Mutating a minibinder against a DUF2147 domain-containing protein

The target was a DUF2147 domain-containing protein from Acuticoccus sediminis.

Target sequence: MFKTLRATLLTAAVVVETGLSLVGPACAQSSGPDAALGIWETANGDIRFEMFADDDRYAGRIIYGALMVEPDGTFKRDVKNPDPALRGRSLEGIVFLTGLTWDPEDQRLEDGSLYLAPRGETASARVTVEGETMELRAYRGTPMLGRTLEFRRVGR

Starting binder sequence: MITWEEFDELFDLAERYRDEGDEGARKVYDRAKRIAEKHGLSPSILRIILFFVFVLEGMAAPEEQ

The predicted pose of the binder on its target:
Amino acid sequence: MFKTLRATLLTAAVVVETGLSLVGPACAQSSGPDAALGIWETANGDIRFEMFADDDRYAGRIIYGALMVEPDGTFKRDVKNPDPALRGRSLEGIVFLTGLTWDPEDQRLEDGSLYLAPRGETASARVTVEGETMELRAYRGTPMLGRTLEFRRVGR
Amino acid sequence: MITWEEFDELFDLAERYRDEGDEGARKVYDRAKRIAEKHGLSPSILRIILFFVFVLEGMAAPEEQ
């Protein structure tokens, strides 16, 4: 009597128990634009921001930026902003990334605008999420000449 | 930490040398590196500084050797 016959019957029993093994919720990661939602941080914690839904598009607001704070930890003002009415505002919590639109063919958020406070100017932006990693690519003109910041998910 | 005035210096340098290709980008990189050393900034902070400058000025990063 070989244990291989029990392995064959175990295969049939495994078919019955695979109905009990439907733990799909643990594998049900968002694969669309909602995968970008949540809180993201660079590896050294130098930039932390939240991605959120903004109508039918996606946006990001700053939580922390090492380049955006004074030595005492207070946020700098938006003194380079082209709109004089906004130059007095704190950089704390500004929405620096806007207008991201889902492209299902490329599986990427595209056509975003990234506000870069040190100059008060914008660049084009793309966001790609794979697992717990986000790539924020910013560029002017062609994306091929852009630069990328890499983030990891740290919340939501 | 880098000041807004030091950022202005980097942007002005990038505009001055934008037509010099890799040599121009290296001049901007070297100045940014000196600013980072002055403030004791990490390589990761230097990378973010250069992200802002090179993205907005449309400069290709210099090749690492």

All structures and binding effects described here were predicted by computation, and none were measured.

1. With L56->Y and E57->D, the complex was predicted to stay about as stable as before. In the binder's third helix, L56 had packed against target L116, R119 and E121, with a backbone hydrogen bond to R140. Tyrosine kept all this and also leaned on R140, while the shorter loop aspartate gave up a glancing contact with R119. Binder E15 lost its salt bridge to target R119. The starting design remained the current lead.

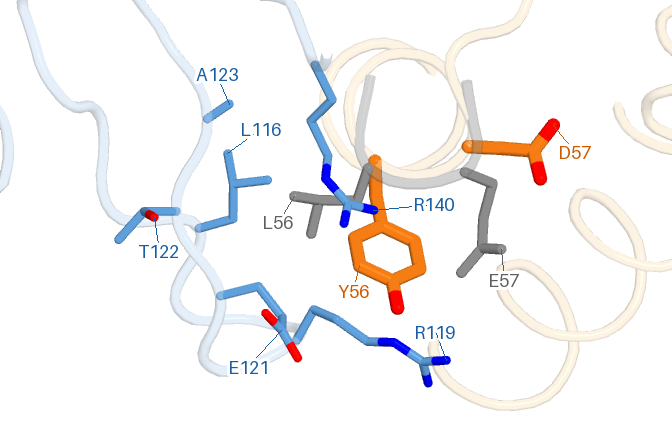
L56->Y and E57->D near target L116, R119, E121 and R140, with old side chains in gray, new ones in orange and target residues in blue. Here and below, any dashes link polar atoms that lie close in one sampled model; only those that persist from model to model count as bonds in the text.

2. Next to the current lead, the variant with I49->F and A61->V was predicted to bind worse. Position 49, in the third helix, still rested on target L67, and loop position 61 still only grazed R147. Elsewhere, binder M1 moved from target A66 and L67 to V69 and E70, binder I2 gained a backbone hydrogen bond to K76, and the E15 salt bridge disappeared. The bulkier ring may have disturbed the packing around L67, but the mutations were not tested separately.

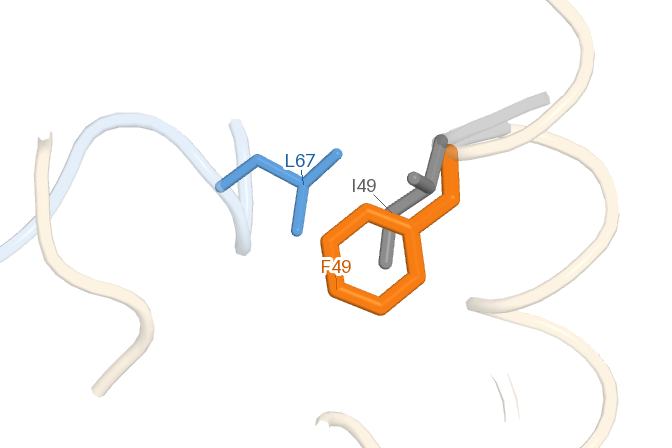
I49->F beside target L67.

3. Scoring F51->W suggested poorer binding to the target. From the third helix, F51 had lain against target L114, A138, R147, T148 and L149, a largely nonpolar patch on the strands. Tryptophan reached L116 and hydrogen-bonded to the R147 backbone, but let go of T148. The larger ring probably fitted less comfortably, despite its new bond.

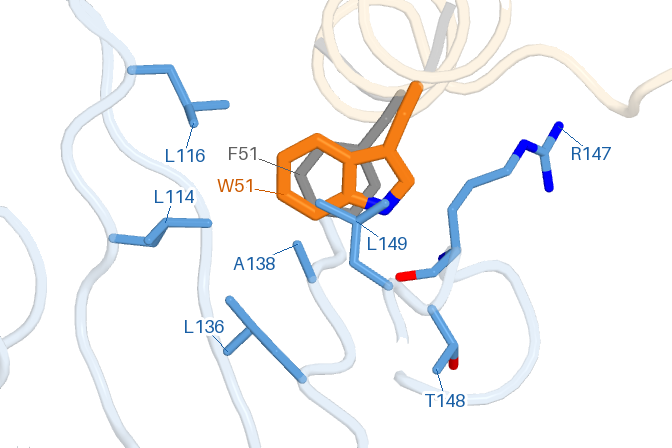
F51->W among target L114, L116, A138, R147, T148 and L149.

4. For the variant with F11->Y and L56->K, we expected weaker binding than the current lead's. In the first helix, tyrosine packed on target P118 and R119 just as F11 had. K56 formed a salt bridge with target E121, but abandoned L116, R119 and the backbone bond to R140, and put its positive charge near that arginine. The E15 salt bridge was also lost. The lysine seemed the likelier culprit, though the pairing left that unproven.

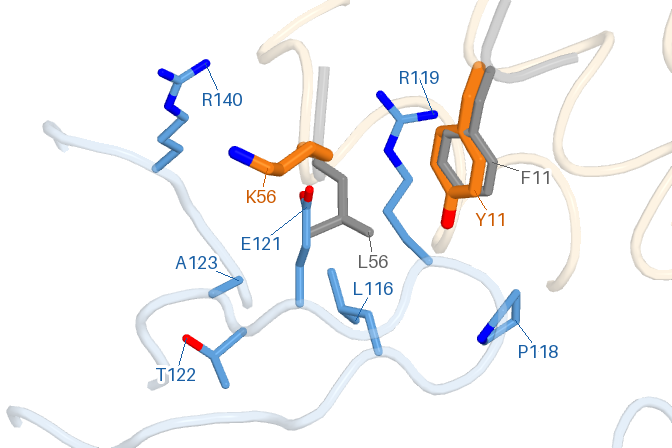
F11->Y and L56->K with target L116, P118, R119, E121 and R140.

5. Modeling suggested that, upon F7->W, the binder gained affinity for the target. This first-helix residue packed against target L67 and P118 both before and after, so the broader indole plausibly covered the same nonpolar surface more fully. Binder I45 also reached L67, I2 made a backbone hydrogen bond to target K76, and E64 paired with target R147, while M1 left A66 and L67. This variant became the current lead.

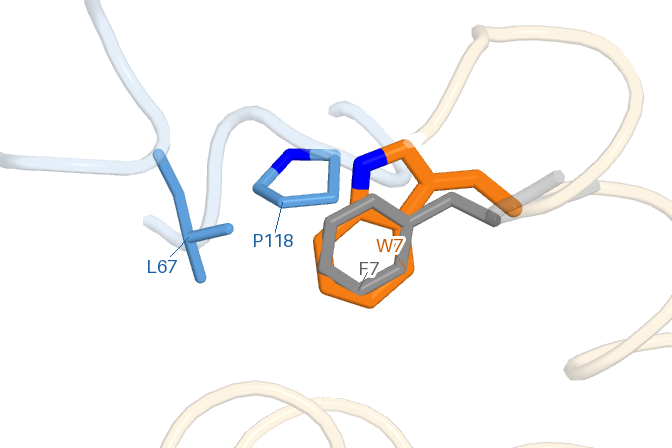
F7->W with target L67 and P118.

6. After D12->E, the modeled complex held together about as well as before. The first-helix aspartate had only brushed target R119, and the longer glutamate found no steady partner. With little lost or gained, the mutation was not kept.

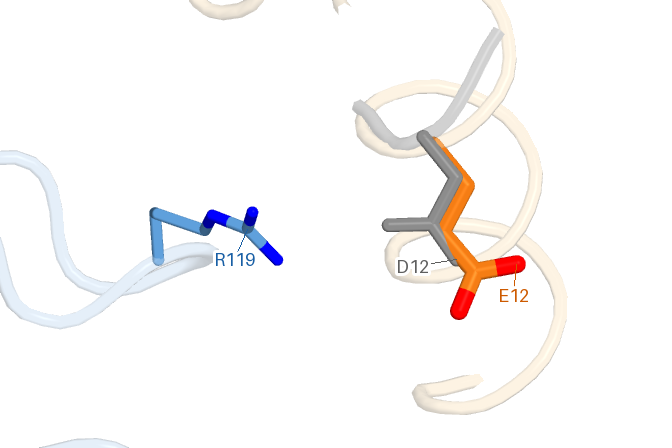
D12->E near target R119.

7. Compared with the current lead, the I48->W variant bound the target worse in the prediction. I48, in the third helix, had nestled against target D46, I47 and L67. Tryptophan swapped L67 for T42 and L149 and hydrogen-bonded to D46. Binder F52 picked up L67, but S44 lost its packing on target N44, and F51 lost L114 and T148. The indole apparently was too large to fit without unsettling its neighbors.

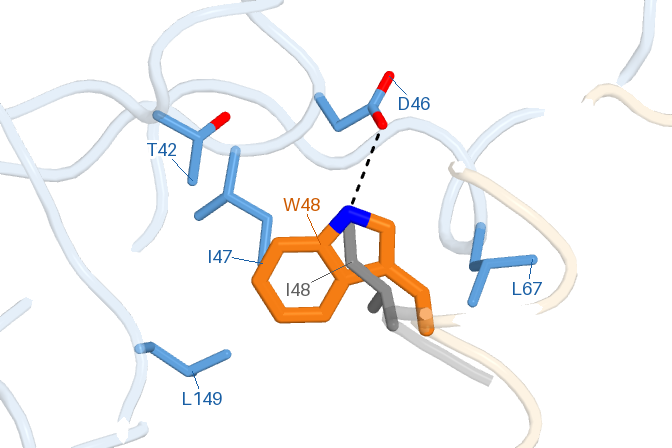
I48->W among target T42, D46, I47, L67 and L149.

8. Scoring F11->I suggested essentially unchanged binding. The smaller side chain kept target R119 but no longer reached P118. Binder D12 gained a salt bridge to R119, and L56 stopped packing on target R140. An aromatic ring thus seemed dispensable here, but the current lead stayed.

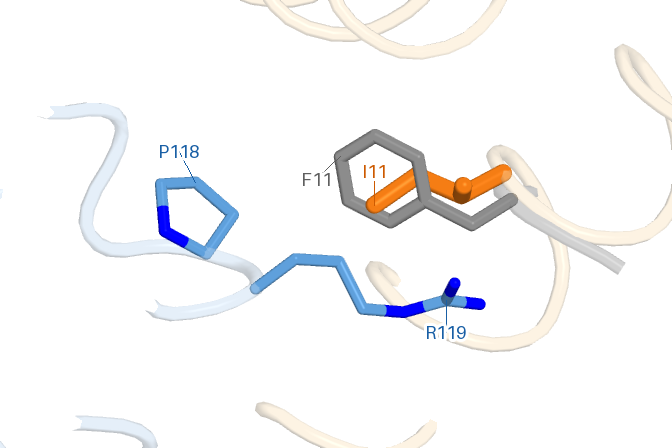
F11->I beside target P118 and R119.

9. For the E63->P variant, we expected binding on par with the current lead's. Neither residue at this position in the C-terminal loop held on to the target. Binder E64 lost its salt bridge to target R147 while M1 regained L67, and the proline was not carried forward.

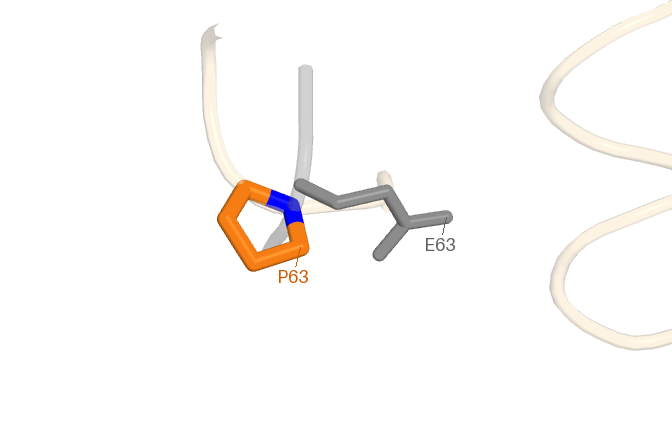
E63->P, with no target residue close enough to draw.

10. Modeling suggested that, upon E15->Q, the binder retained its affinity. Removing this first-helix charge reduced the salt bridge with target R119 to a passing touch, and binder E64 again parted from R147. These pairs probably contributed little, as is common where water competes for the charges. The current lead was unchanged.

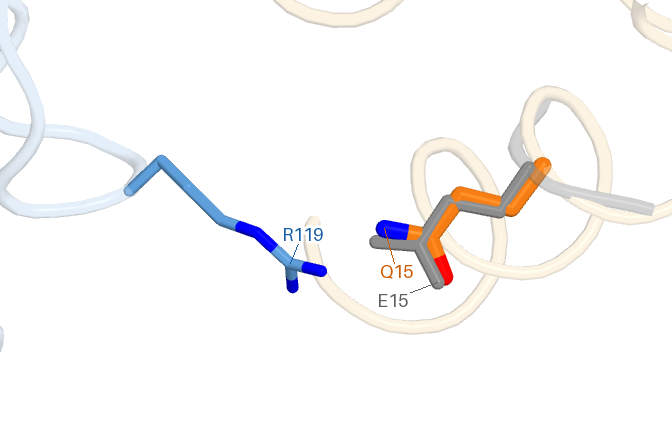
E15->Q near target R119.

11. Owing to G58->P, the complex was predicted to strengthen. The glycine, in the loop after the third helix, had no steady contact, and proline only just met target L145. Binder V55 traded target Y139 for L116, M1 returned to L67 and D12 paired with R119, while L56 lost its backbone bond to R140. Proline restricts the backbone, so a stiffer helix exit may have mattered more than the new contact. This became the current lead.

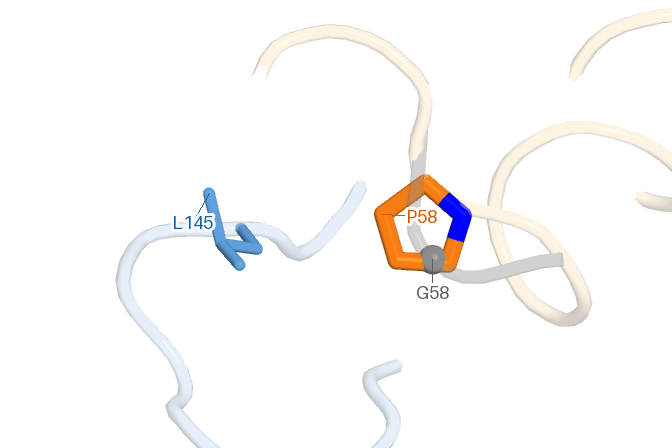
G58->P beside target L145.

12. Relative to the current lead, the variant with M1->F and F54->Q was predicted to bind worse. The N-terminal residue left target L67 for V69, E70 and P71, making a backbone hydrogen bond with V69. In the third helix, F54 had packed on target R147; glutamine stayed there and added a hydrogen bond. Binder D8 and D12 lost their salt bridges to R119. A ring lying against arginine may have been worth more than an amide, but either mutation could have been responsible.

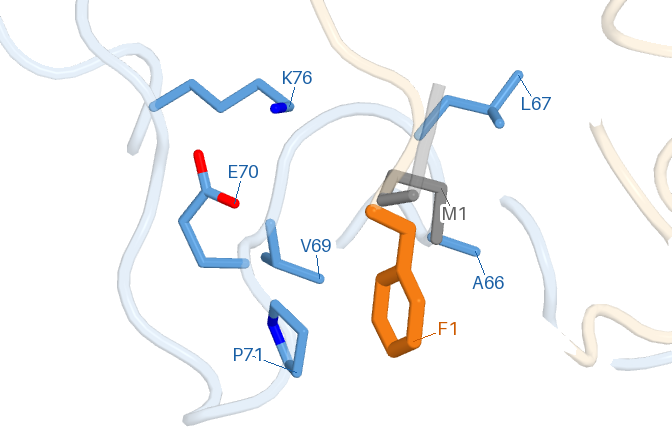
M1->F with target L67, V69, E70 and P71.

13. Scoring I45->Q suggested no real change in binding. Early in the third helix, I45 had packed on target A66 and L67, whereas glutamine turned to D46 and hydrogen-bonded with it. Binder I2 lost its backbone bond to K76. The polar contact seemed to offset the lost packing, and the current lead stood.

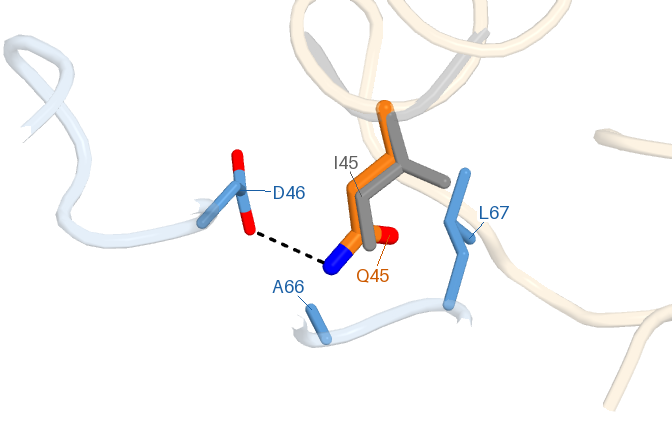
I45->Q near target D46, A66 and L67.

14. For the R18->K variant, we expected binding to match the current lead's. This loop position kept its positive charge and had no steady target contact either way. Binder M1 slipped off target L67 at no apparent cost, and the mutation was set aside.

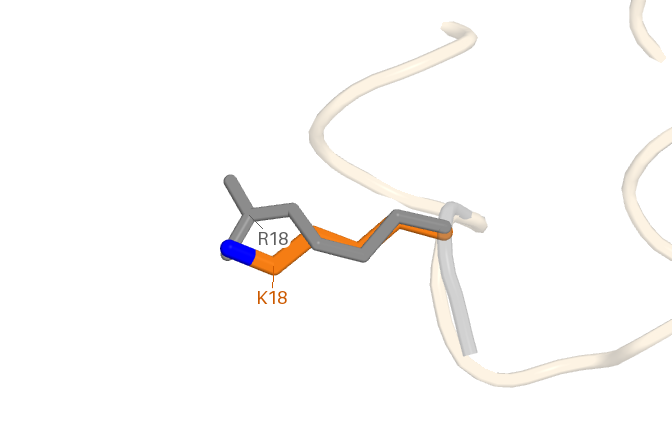
R18->K, with no target residue within drawing range.

15. Modeling suggested that, upon F52->Y, the binder's affinity stayed about the same. Both rings packed from the third helix onto target L116 and P118, and the added hydroxyl found no hydrogen-bond partner on the target. Binder M1 again left L67. The current lead remained.

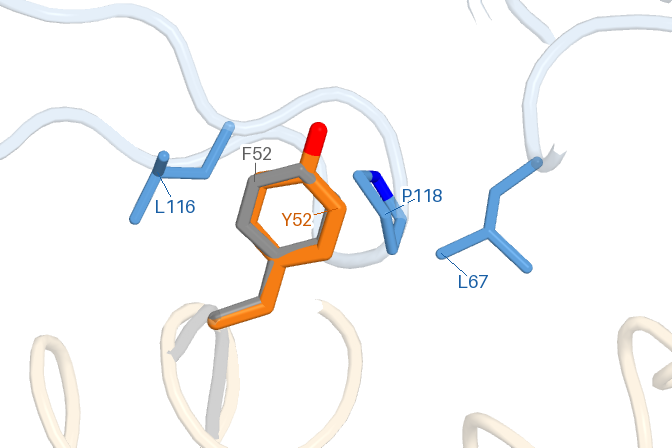
F52->Y with target L67, L116 and P118.

16. With F51->L and A60->V, the predicted complex stayed about as strong as before. Leucine kept target R147 and L149 but lost L114, A138 and T148, while loop position 60 remained free of the target. Binder V55 moved from L116 back to Y139, and L56 recovered its backbone bond to R140, which perhaps compensated. Position 51 appeared to tolerate shrinking better than enlargement, but neither mutation was kept.

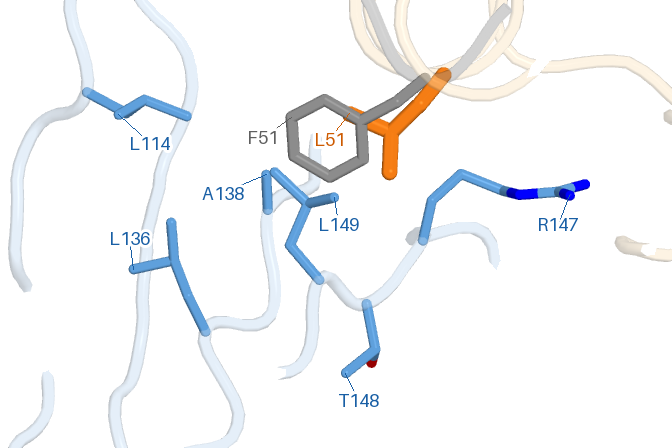
F51->L among target L114, A138, R147, T148 and L149.

17. Next to the current lead, the variant with F52->I and E57->V was predicted to bind better. Isoleucine kept the packing on target L116 and P118, and position 57 had no steady contact before or after. Binder L56 regained its backbone bond to R140, while D8 and D12 lost their salt bridges to R119. A compact side chain at 52 may have let the helix seat more closely, but the contacts did not settle which mutation helped. Both passed into the new current lead.

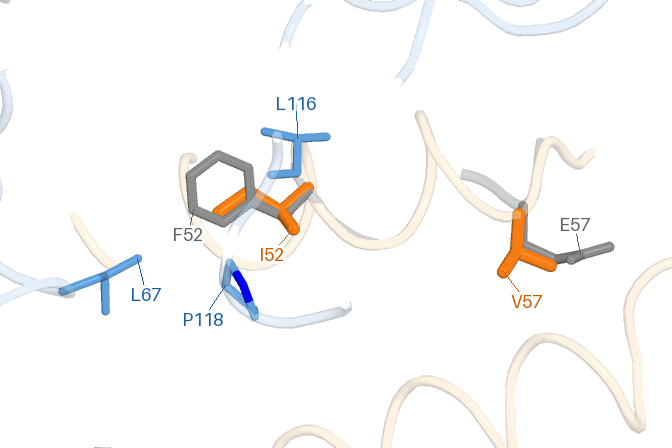
F52->I and E57->V, with target L67, L116 and P118.

18. Scoring P62->V suggested unchanged binding to the target. The loop proline had only skimmed target R147, and valine made no lasting contact. That touch seemed unimportant, and the current lead stayed.

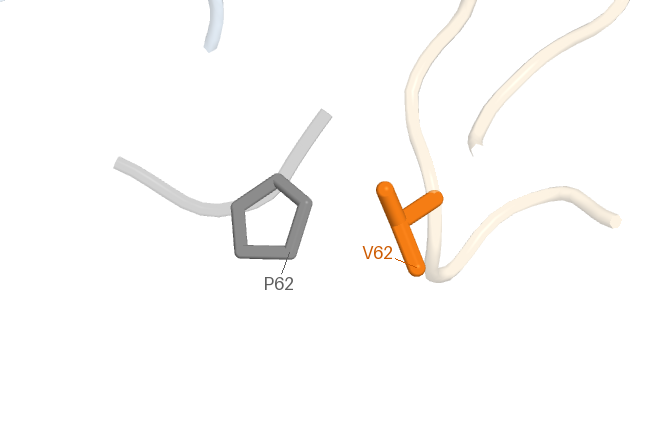
P62->V with the old binder laid onto the new pose and no target residue close enough to draw.

19. For the variant with S44->H and P62->D, we expected binding comparable to the current lead's. In the third helix, S44 had packed on target N44 and hydrogen-bonded to D46; histidine kept the packing and bonded to N44 instead. D62 merely grazed target R147, with no salt bridge. One polar contact had replaced another, and neither mutation was adopted.

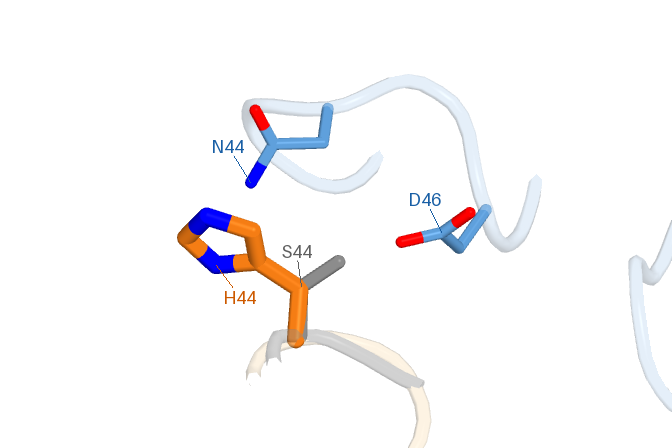
S44->H beside target N44 and D46.

The best design overall was variant 17, carrying F7->W, F52->I, E57->V and G58->P. It was predicted to bind far better than the starting design, with a confidently modeled interface.

Final binder sequence: MITWEEWDELFDLAERYRDEGDEGARKVYDRAKRIAEKHGLSPSILRIILFIVFVLVPMAAPEEQ

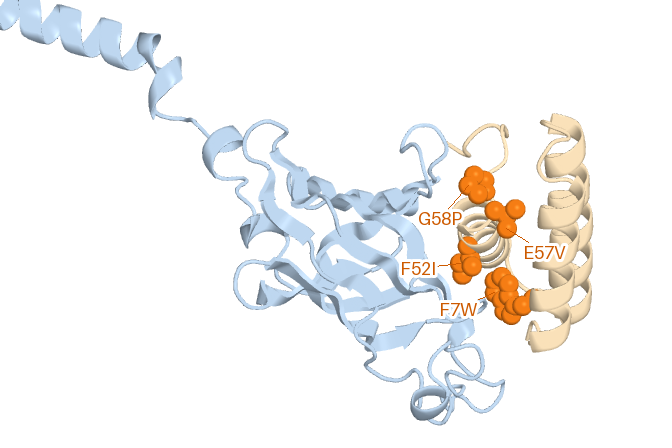
The final complex, with the target in pale blue, the binder in pale orange and side chains that differ from the start as orange spheres.

For this target, the predictions favored nonpolar packing from the binder's first and third helices. In the first, W4 lay against target K76, V79, K80 and P118, and D8 paired with K80, although neither was varied. Tryptophan was preferred to phenylalanine at 7, against target L67 and P118, while phenylalanine or isoleucine served at 11.

In the third helix, the favored designs had isoleucines at 48 and 49 against target L67, phenylalanine or leucine at 51 against R147 and L149, and isoleucine at 52 on L116 and P118, the last introduced together with V57. F54 and V55 covered target R147, leucine or tyrosine suited 56, and proline was favored just beyond the helix at 58. Binder positions 44 and 45 accepted polar side chains facing target N44 and D46.

The predictions argued against tryptophan at 48 or 51, even with an added hydrogen bond. Less certainly, since they came in pairs, they disfavored phenylalanine at 1 or 49, lysine at 56 near target R140, and glutamine at 54. Salt bridges to target R119 and R147 seemed expendable, and mutations at binder positions 18, 62 and 63 offered no predicted gain.